A site made of exposed strands and hydrophobic helical surfaces poses a double chemical problem: a binder must replace the water around polar backbone groups while fitting its side chains against nonpolar ones. The target here was a minor capsid protein from Vagococcus, possibly a single domain of it, and the binder was a 79-residue minibinder.

Target sequence: MSGVRIKIQTTGMKDKIKNAGKIAQEAVSVQIAVDSNEYIPKEFGALEASVFADSNFSRGQIIWGVHYAVFVYYGLHMRLRTDKNRNASHLWFEVAKTQKMGDWMRLVSNVYKKEL

Starting binder: MKKRKVKLSRSQVEMLRLMLSLSPNVVAGGDFDFDDDGFIELDDDELEVLEEALEMFRKSFAVGGPFASVFRLRDEDDE

All structures and binding changes were computed from modelled interfaces, not measured. Each mutant was made from the baseline, the best design so far, and compared with it.

Mutant I40L/R74L was predicted to be affinity-lowering. Binder Ile40 had rested on target Ile6, while binder Arg74 had hydrogen-bonded to the backbone of target Trp64 and Gly65. The mutant could not be placed reliably, so neither the altered branching nor the lost charge could be singled out.

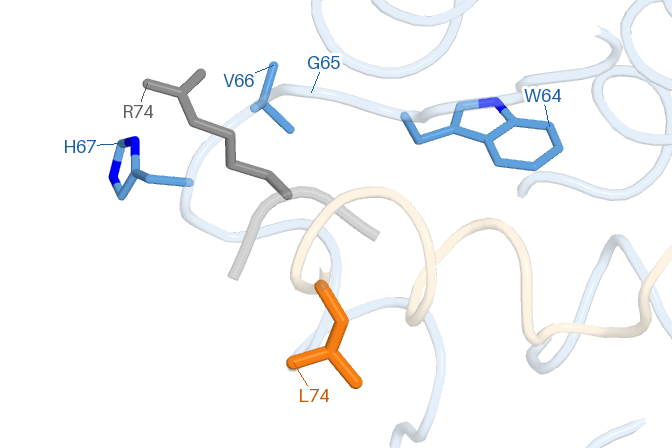
R74L, overlaid on the earlier pose near target Trp64, Gly65, Val66 and His67, with the old side chain gray, the new one orange and the target blue. The close-ups each come from a single predicted structure, whose polar contacts are dashed; a bond that most other predictions lack is treated as absent in the text.

G29E/E52V left the design a stronger predicted binder. In the binder's second helix, Val52 kept glutamate's contacts with target Ile17 and Lys18 and added Lys14. Valine plausibly suited this surface of isoleucine and lysine methylene groups. Binder loop position 29 only grazed target Arg5 before and after, but the substitutions were not separated. Both entered the baseline.

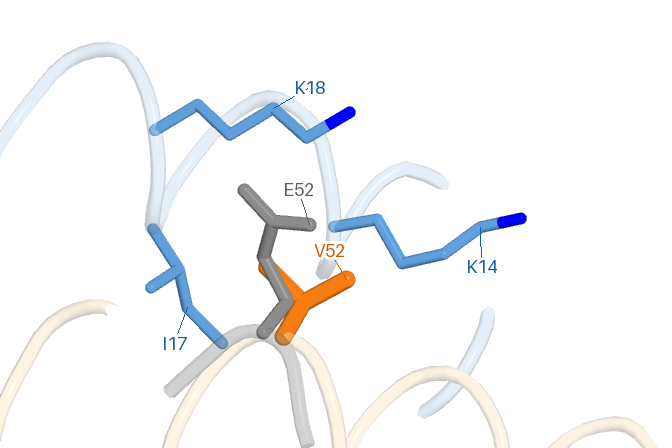
E52V beside target Lys14, Ile17 and Lys18.

Modelled engagement of the target by G30A/A62K waned sharply. Binder Gly30 and Ala62 had merely brushed target Val4 and Met105, respectively, and their replacements made no lasting contact. Elsewhere, binder Phe67 lost target Val108, and binder Arg72 lost backbone pairing with target Trp64. The slight local contacts did not explain so large a decline.

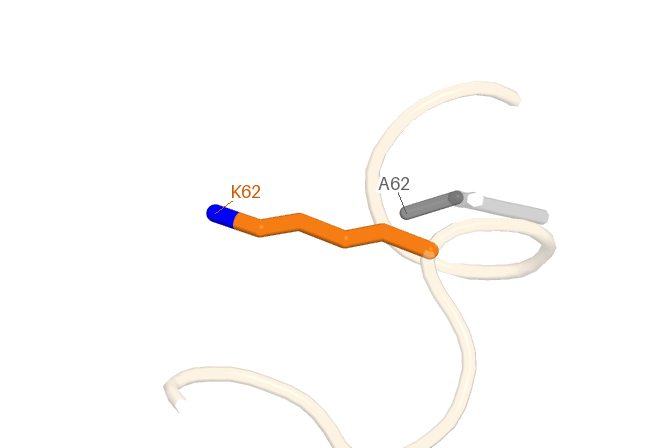
A62K, with the old binder overlaid on the new pose and no target residue close enough to draw.

Mutant F67H/L73Y was computed to be strongly affinity-lowering. Binder Phe67 had lain against target Ala24, Gln25, Val28 and Val108, and binder Leu73 against target Trp64, Ala69, Val70 and Tyr73. Polar groups may have been unwelcome in these largely hydrophobic patches, although no dependable pose emerged to show it.

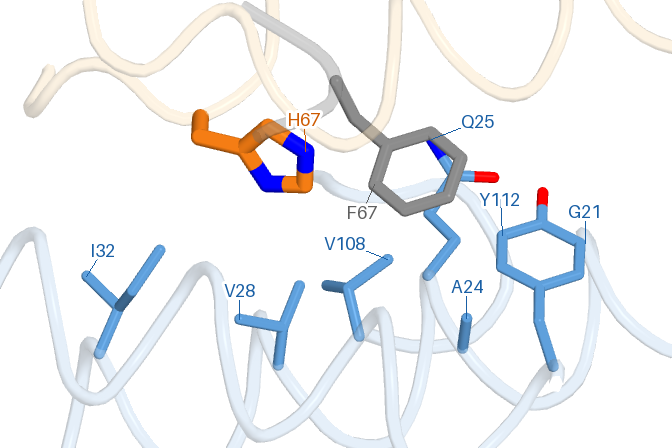
F67H, overlaid on the earlier pose near target Ala24, Gln25, Val28 and Val108.

V26F/S60I left the design about as good a predicted binder, and the baseline stood. Binder position 26 traded target Met13, Leu116 and a backbone bond with Gln9 for packing on Ile8. Binder Ile60 gave up serine's hydrogen bond to target Tyr112 but still touched that residue and reached Gln25 and Val108. Gains and losses apparently balanced in a shifted pose.

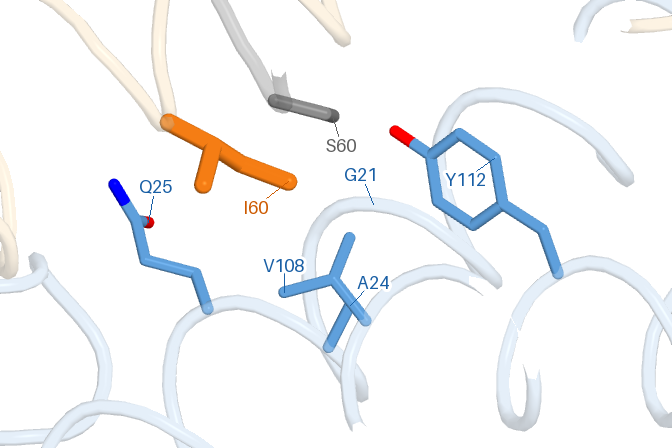
S60I among target Gln25, Val108 and Tyr112.

Predicted engagement by V49I/M56F/R72L fell steeply. Binder Ile49 added target Lys14, while binder Phe56 gained target Lys18 but lost methionine's contacts with Gly21 and Tyr112. As the pose moved, binder Leu72 abandoned backbone pairing with target Ile62 and Trp64 for the hydrophobic patch around Val70. Disturbed strand pairing was one plausible cause.

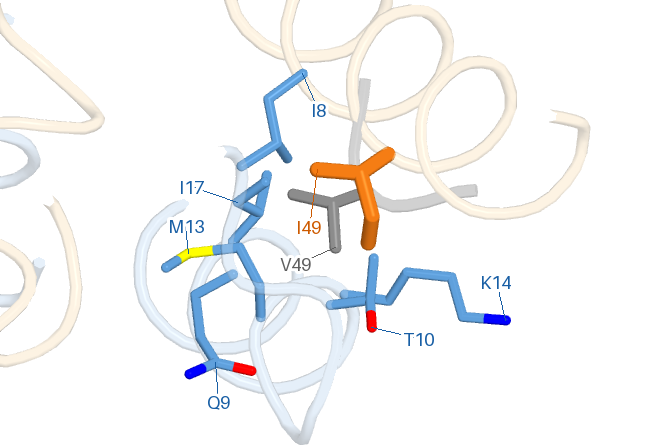
V49I beside target Ile8, Thr10, Met13 and Lys14.

Mutant F32W/E48L was modelled as strongly affinity-lowering. Binder Phe32 had contacted target Ile6, and binder Glu48 had formed a salt bridge with target Lys14. Leucine could not preserve that charge pair and tryptophan needed more room, but without a trustworthy pose both explanations remained conjecture.

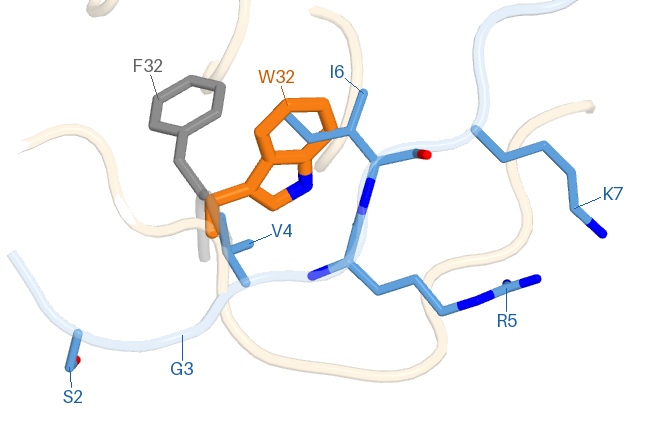
F32W, overlaid on the earlier pose near target Val4, Arg5 and Ile6.

S23P/A62V left the design a much weaker predicted binder. Binder Ser23 had leaned on target Leu116, while binder Ala62 scarcely reached target Met105. Proline and β-branched valine both restrict the backbone and may have distorted these loops, though the mutant's placement was uncertain.

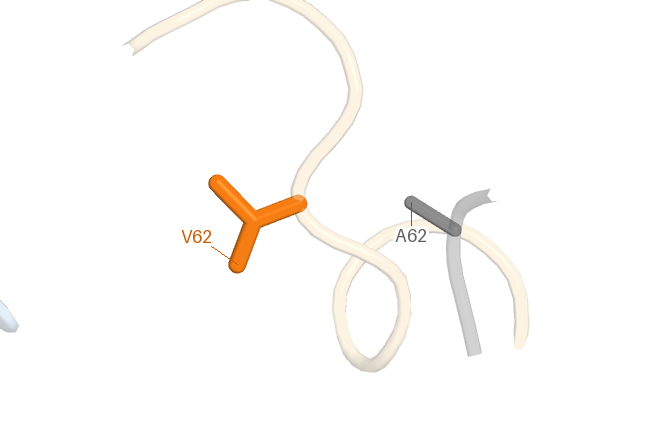
A62V, overlaid on the earlier pose with no target residue close enough to draw.

Computed engagement by V13S/D31P intensified. Position 13, in the binder's first helix, had no persistent target contact in either form, and binder Pro31 only skimmed target Val4. Elsewhere, binder Leu16 gained target Ile6 and binder Asn25 paired with the backbone of target Gln9, although binder Lys3 approached the like-charged target Arg5. Any benefit was probably indirect, perhaps through a stiffer loop. Both substitutions were carried forward.

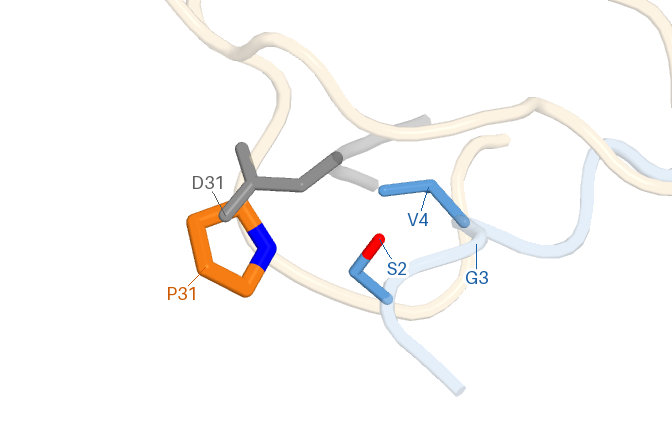
D31P near target Ser2, Gly3 and Val4.

Mutant F39V/M56H was predicted to lower affinity. In the binder's third strand, position 39 lost its backbone bond to target Val4, as did binder Glu41. Binder His56 kept target Ile17 but exchanged Gly21 and Tyr112 for Lys18. Either poorer strand pairing or the loss of methionine's flexible reach could have contributed.

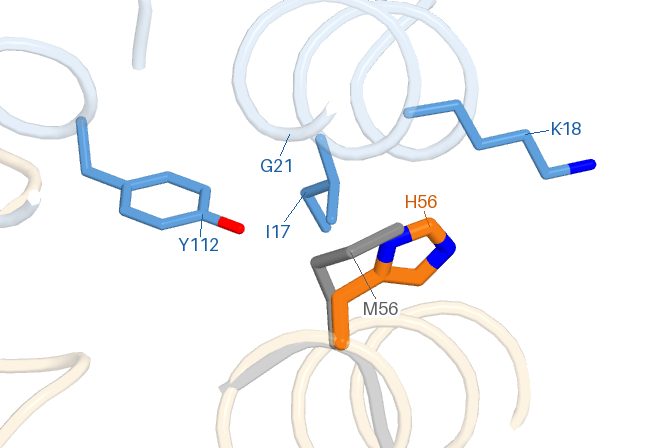
M56H with target Ile17, Lys18, Gly21 and Tyr112.

D43T/F71Y/D75E left the design a far weaker binder in the model. Binder Phe71 had nestled among target Ile62, Trp64, Tyr73 and Phe93; tyrosine retained only Tyr73, to which it hydrogen-bonded. Binder position 75 lost target Val70, and position 43 its faint touch on target Arg5. The added hydroxyl may have suited the aromatic pocket poorly, but its effect was not isolated.

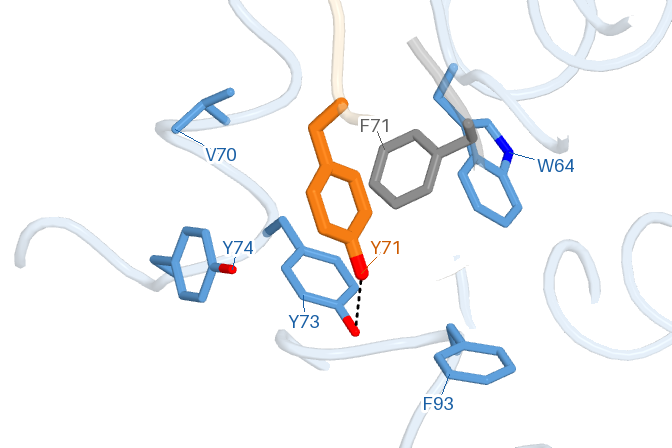
F71Y near target Trp64, Tyr73 and Phe93, with the old binder overlaid on the new pose.

Predicted engagement by F39V/E41R persisted essentially unchanged, so the baseline was retained. Binder Val39 kept the backbone bond to target Val4 and added packing on Gly3. Binder Arg41 also paired with target Val4 but lost glutamate's contacts with Arg5 and Ile6. Valine thus seemed tolerable at position 39, at least when the pairing survived.

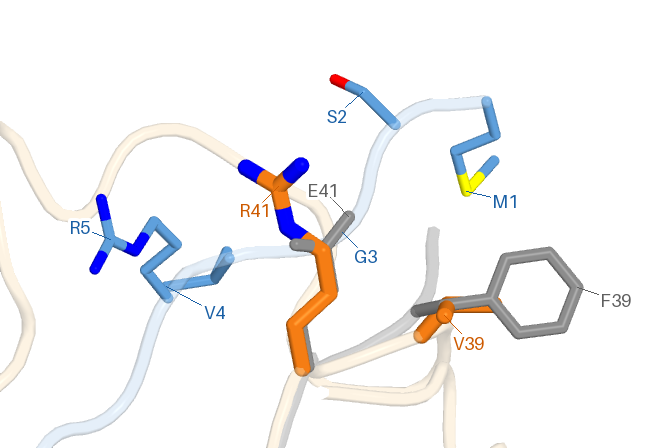
F39V/E41R beside target Gly3, Val4 and Arg5.

Mutant F32V/E46P/E76D was computed to lower affinity greatly. Binder Glu46 had made a salt bridge with target Arg5 and a hydrogen bond to the backbone of Ile8. Proline could supply neither and might have disturbed the second helix. Binder Phe32 had by then rested on target Val4, whereas binder Glu76 had no stable contact. No reliable pose was available to apportion the loss.

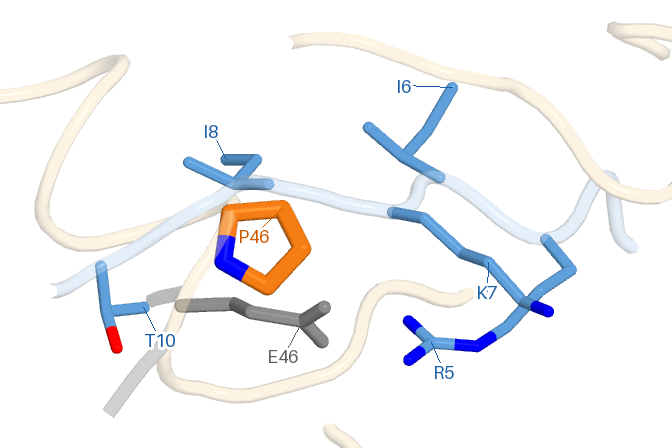
E46P, overlaid on the earlier pose near target Arg5, Ile8 and Thr10.

K5T/E29K/A53G left the design a much poorer predicted binder. In this baseline, binder Glu29 paired with the backbone of target Arg5 and formed a salt bridge with Lys7. Lysine lost both, consistent with charge repulsion, and binder Phe39 and Glu41 came unpaired from target Val4. Binder position 5 stayed off the interface, and Gly53, hardly reaching target Ile17, may have loosened its helix.

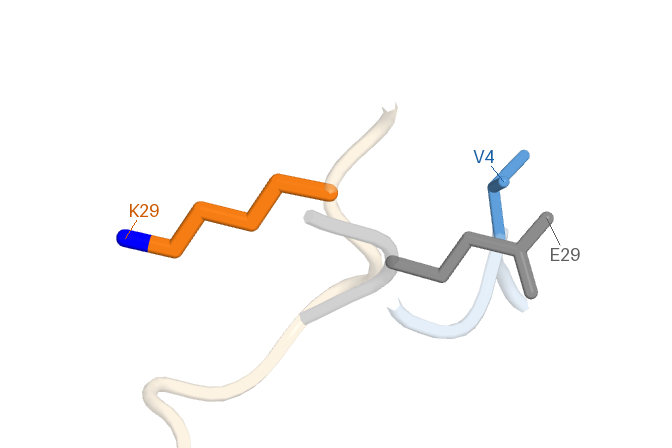
E29K near target Val4, with the old binder overlaid on the new pose.

Modelled engagement by E29G/P66I dropped markedly. Binder Gly29 surrendered the bonds to target Arg5 and Lys7. Binder Pro66 had fitted against target Val28, Trp104 and Met105, whereas isoleucine only grazed Val28, Ser29 and Ile32 in a shifted pose. Either loop could have accounted for the decline.

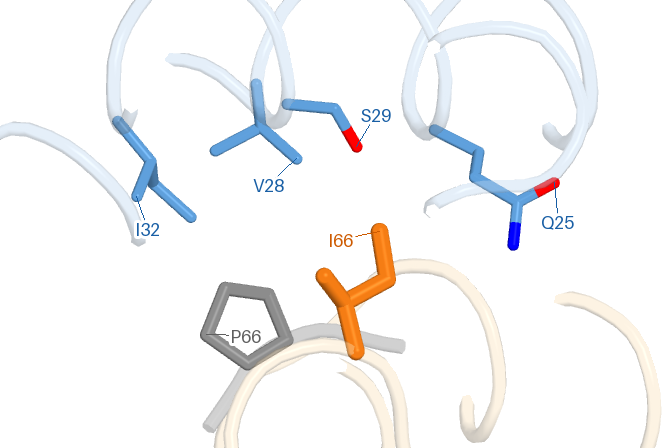
P66I near target Val28, Ser29 and Ile32, with the old binder overlaid on the new pose.

Mutant K3T/F39V/M56H was predicted to be affinity-enhancing, and all three substitutions were kept. Binder Thr3 removed the positive charge beside target Arg5, binder Val39 paired with target Val4 and touched Gly3, and binder His56 again lay on target Ile17 and Lys18. Because F39V/M56H alone had fared worse against the same baseline, K3T made the difference in this combination, probably by relieving repulsion.

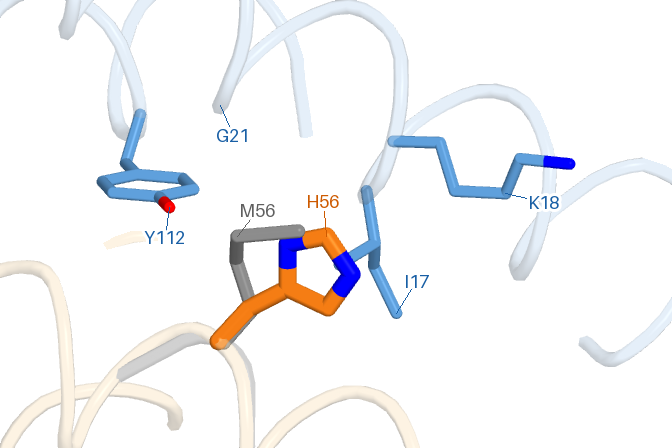
M56H with target Ile17, Lys18, Gly21 and Tyr112.

The best design overall therefore carried K3T/V13S/G29E/D31P/F39V/E52V/M56H. Its interface was confidently modelled, and its predicted binding far exceeded that of the starting design.

Final binder: MKTRKVKLSRSQSEMLRLMLSLSPNVVAEGPFDFDDDGVIELDDDELEVLEVALEHFRKSFAVGGPFASVFRLRDEDDE

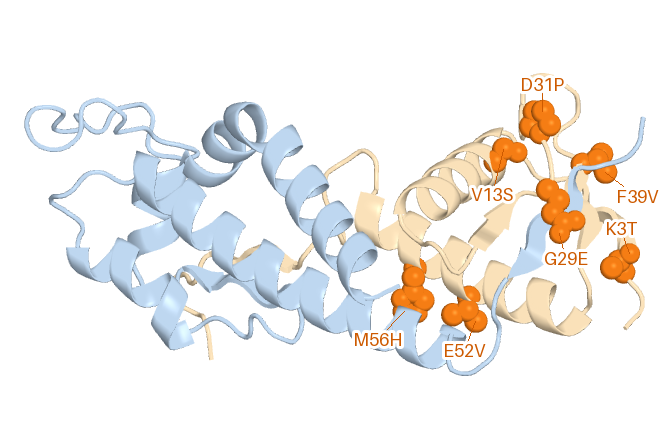
The final complex, with the target pale blue, the binder pale orange and the side chains that differ from the start as orange spheres.

The predictions favored a binder that paired its backbone with two stretches of the target: binder positions 25, 27, 29, 39 and 41 along target Val4 to Gln9, and binder positions 70, 72 and 74 along target Gly60 to Trp64. Near the basic target residues Arg5, Lys7 and Lys14, they favored binder glutamates at 29, 46 and 48 and a neutral residue at 3, although arginine at 41 was tolerated alongside Val39. The preferred designs covered the target's hydrophobic surfaces with binder Val49, Val52, Pro66 and Leu73 and with phenylalanines at 57, 61, 67 and 71. Since the substitutions came in groups, the cautions remained tentative: the predictions argued against polar rings at binder positions 67, 71 and 73, proline at 23 or 46, larger residues at 62, and loss of the acidic side chains at 29, 46 and 48.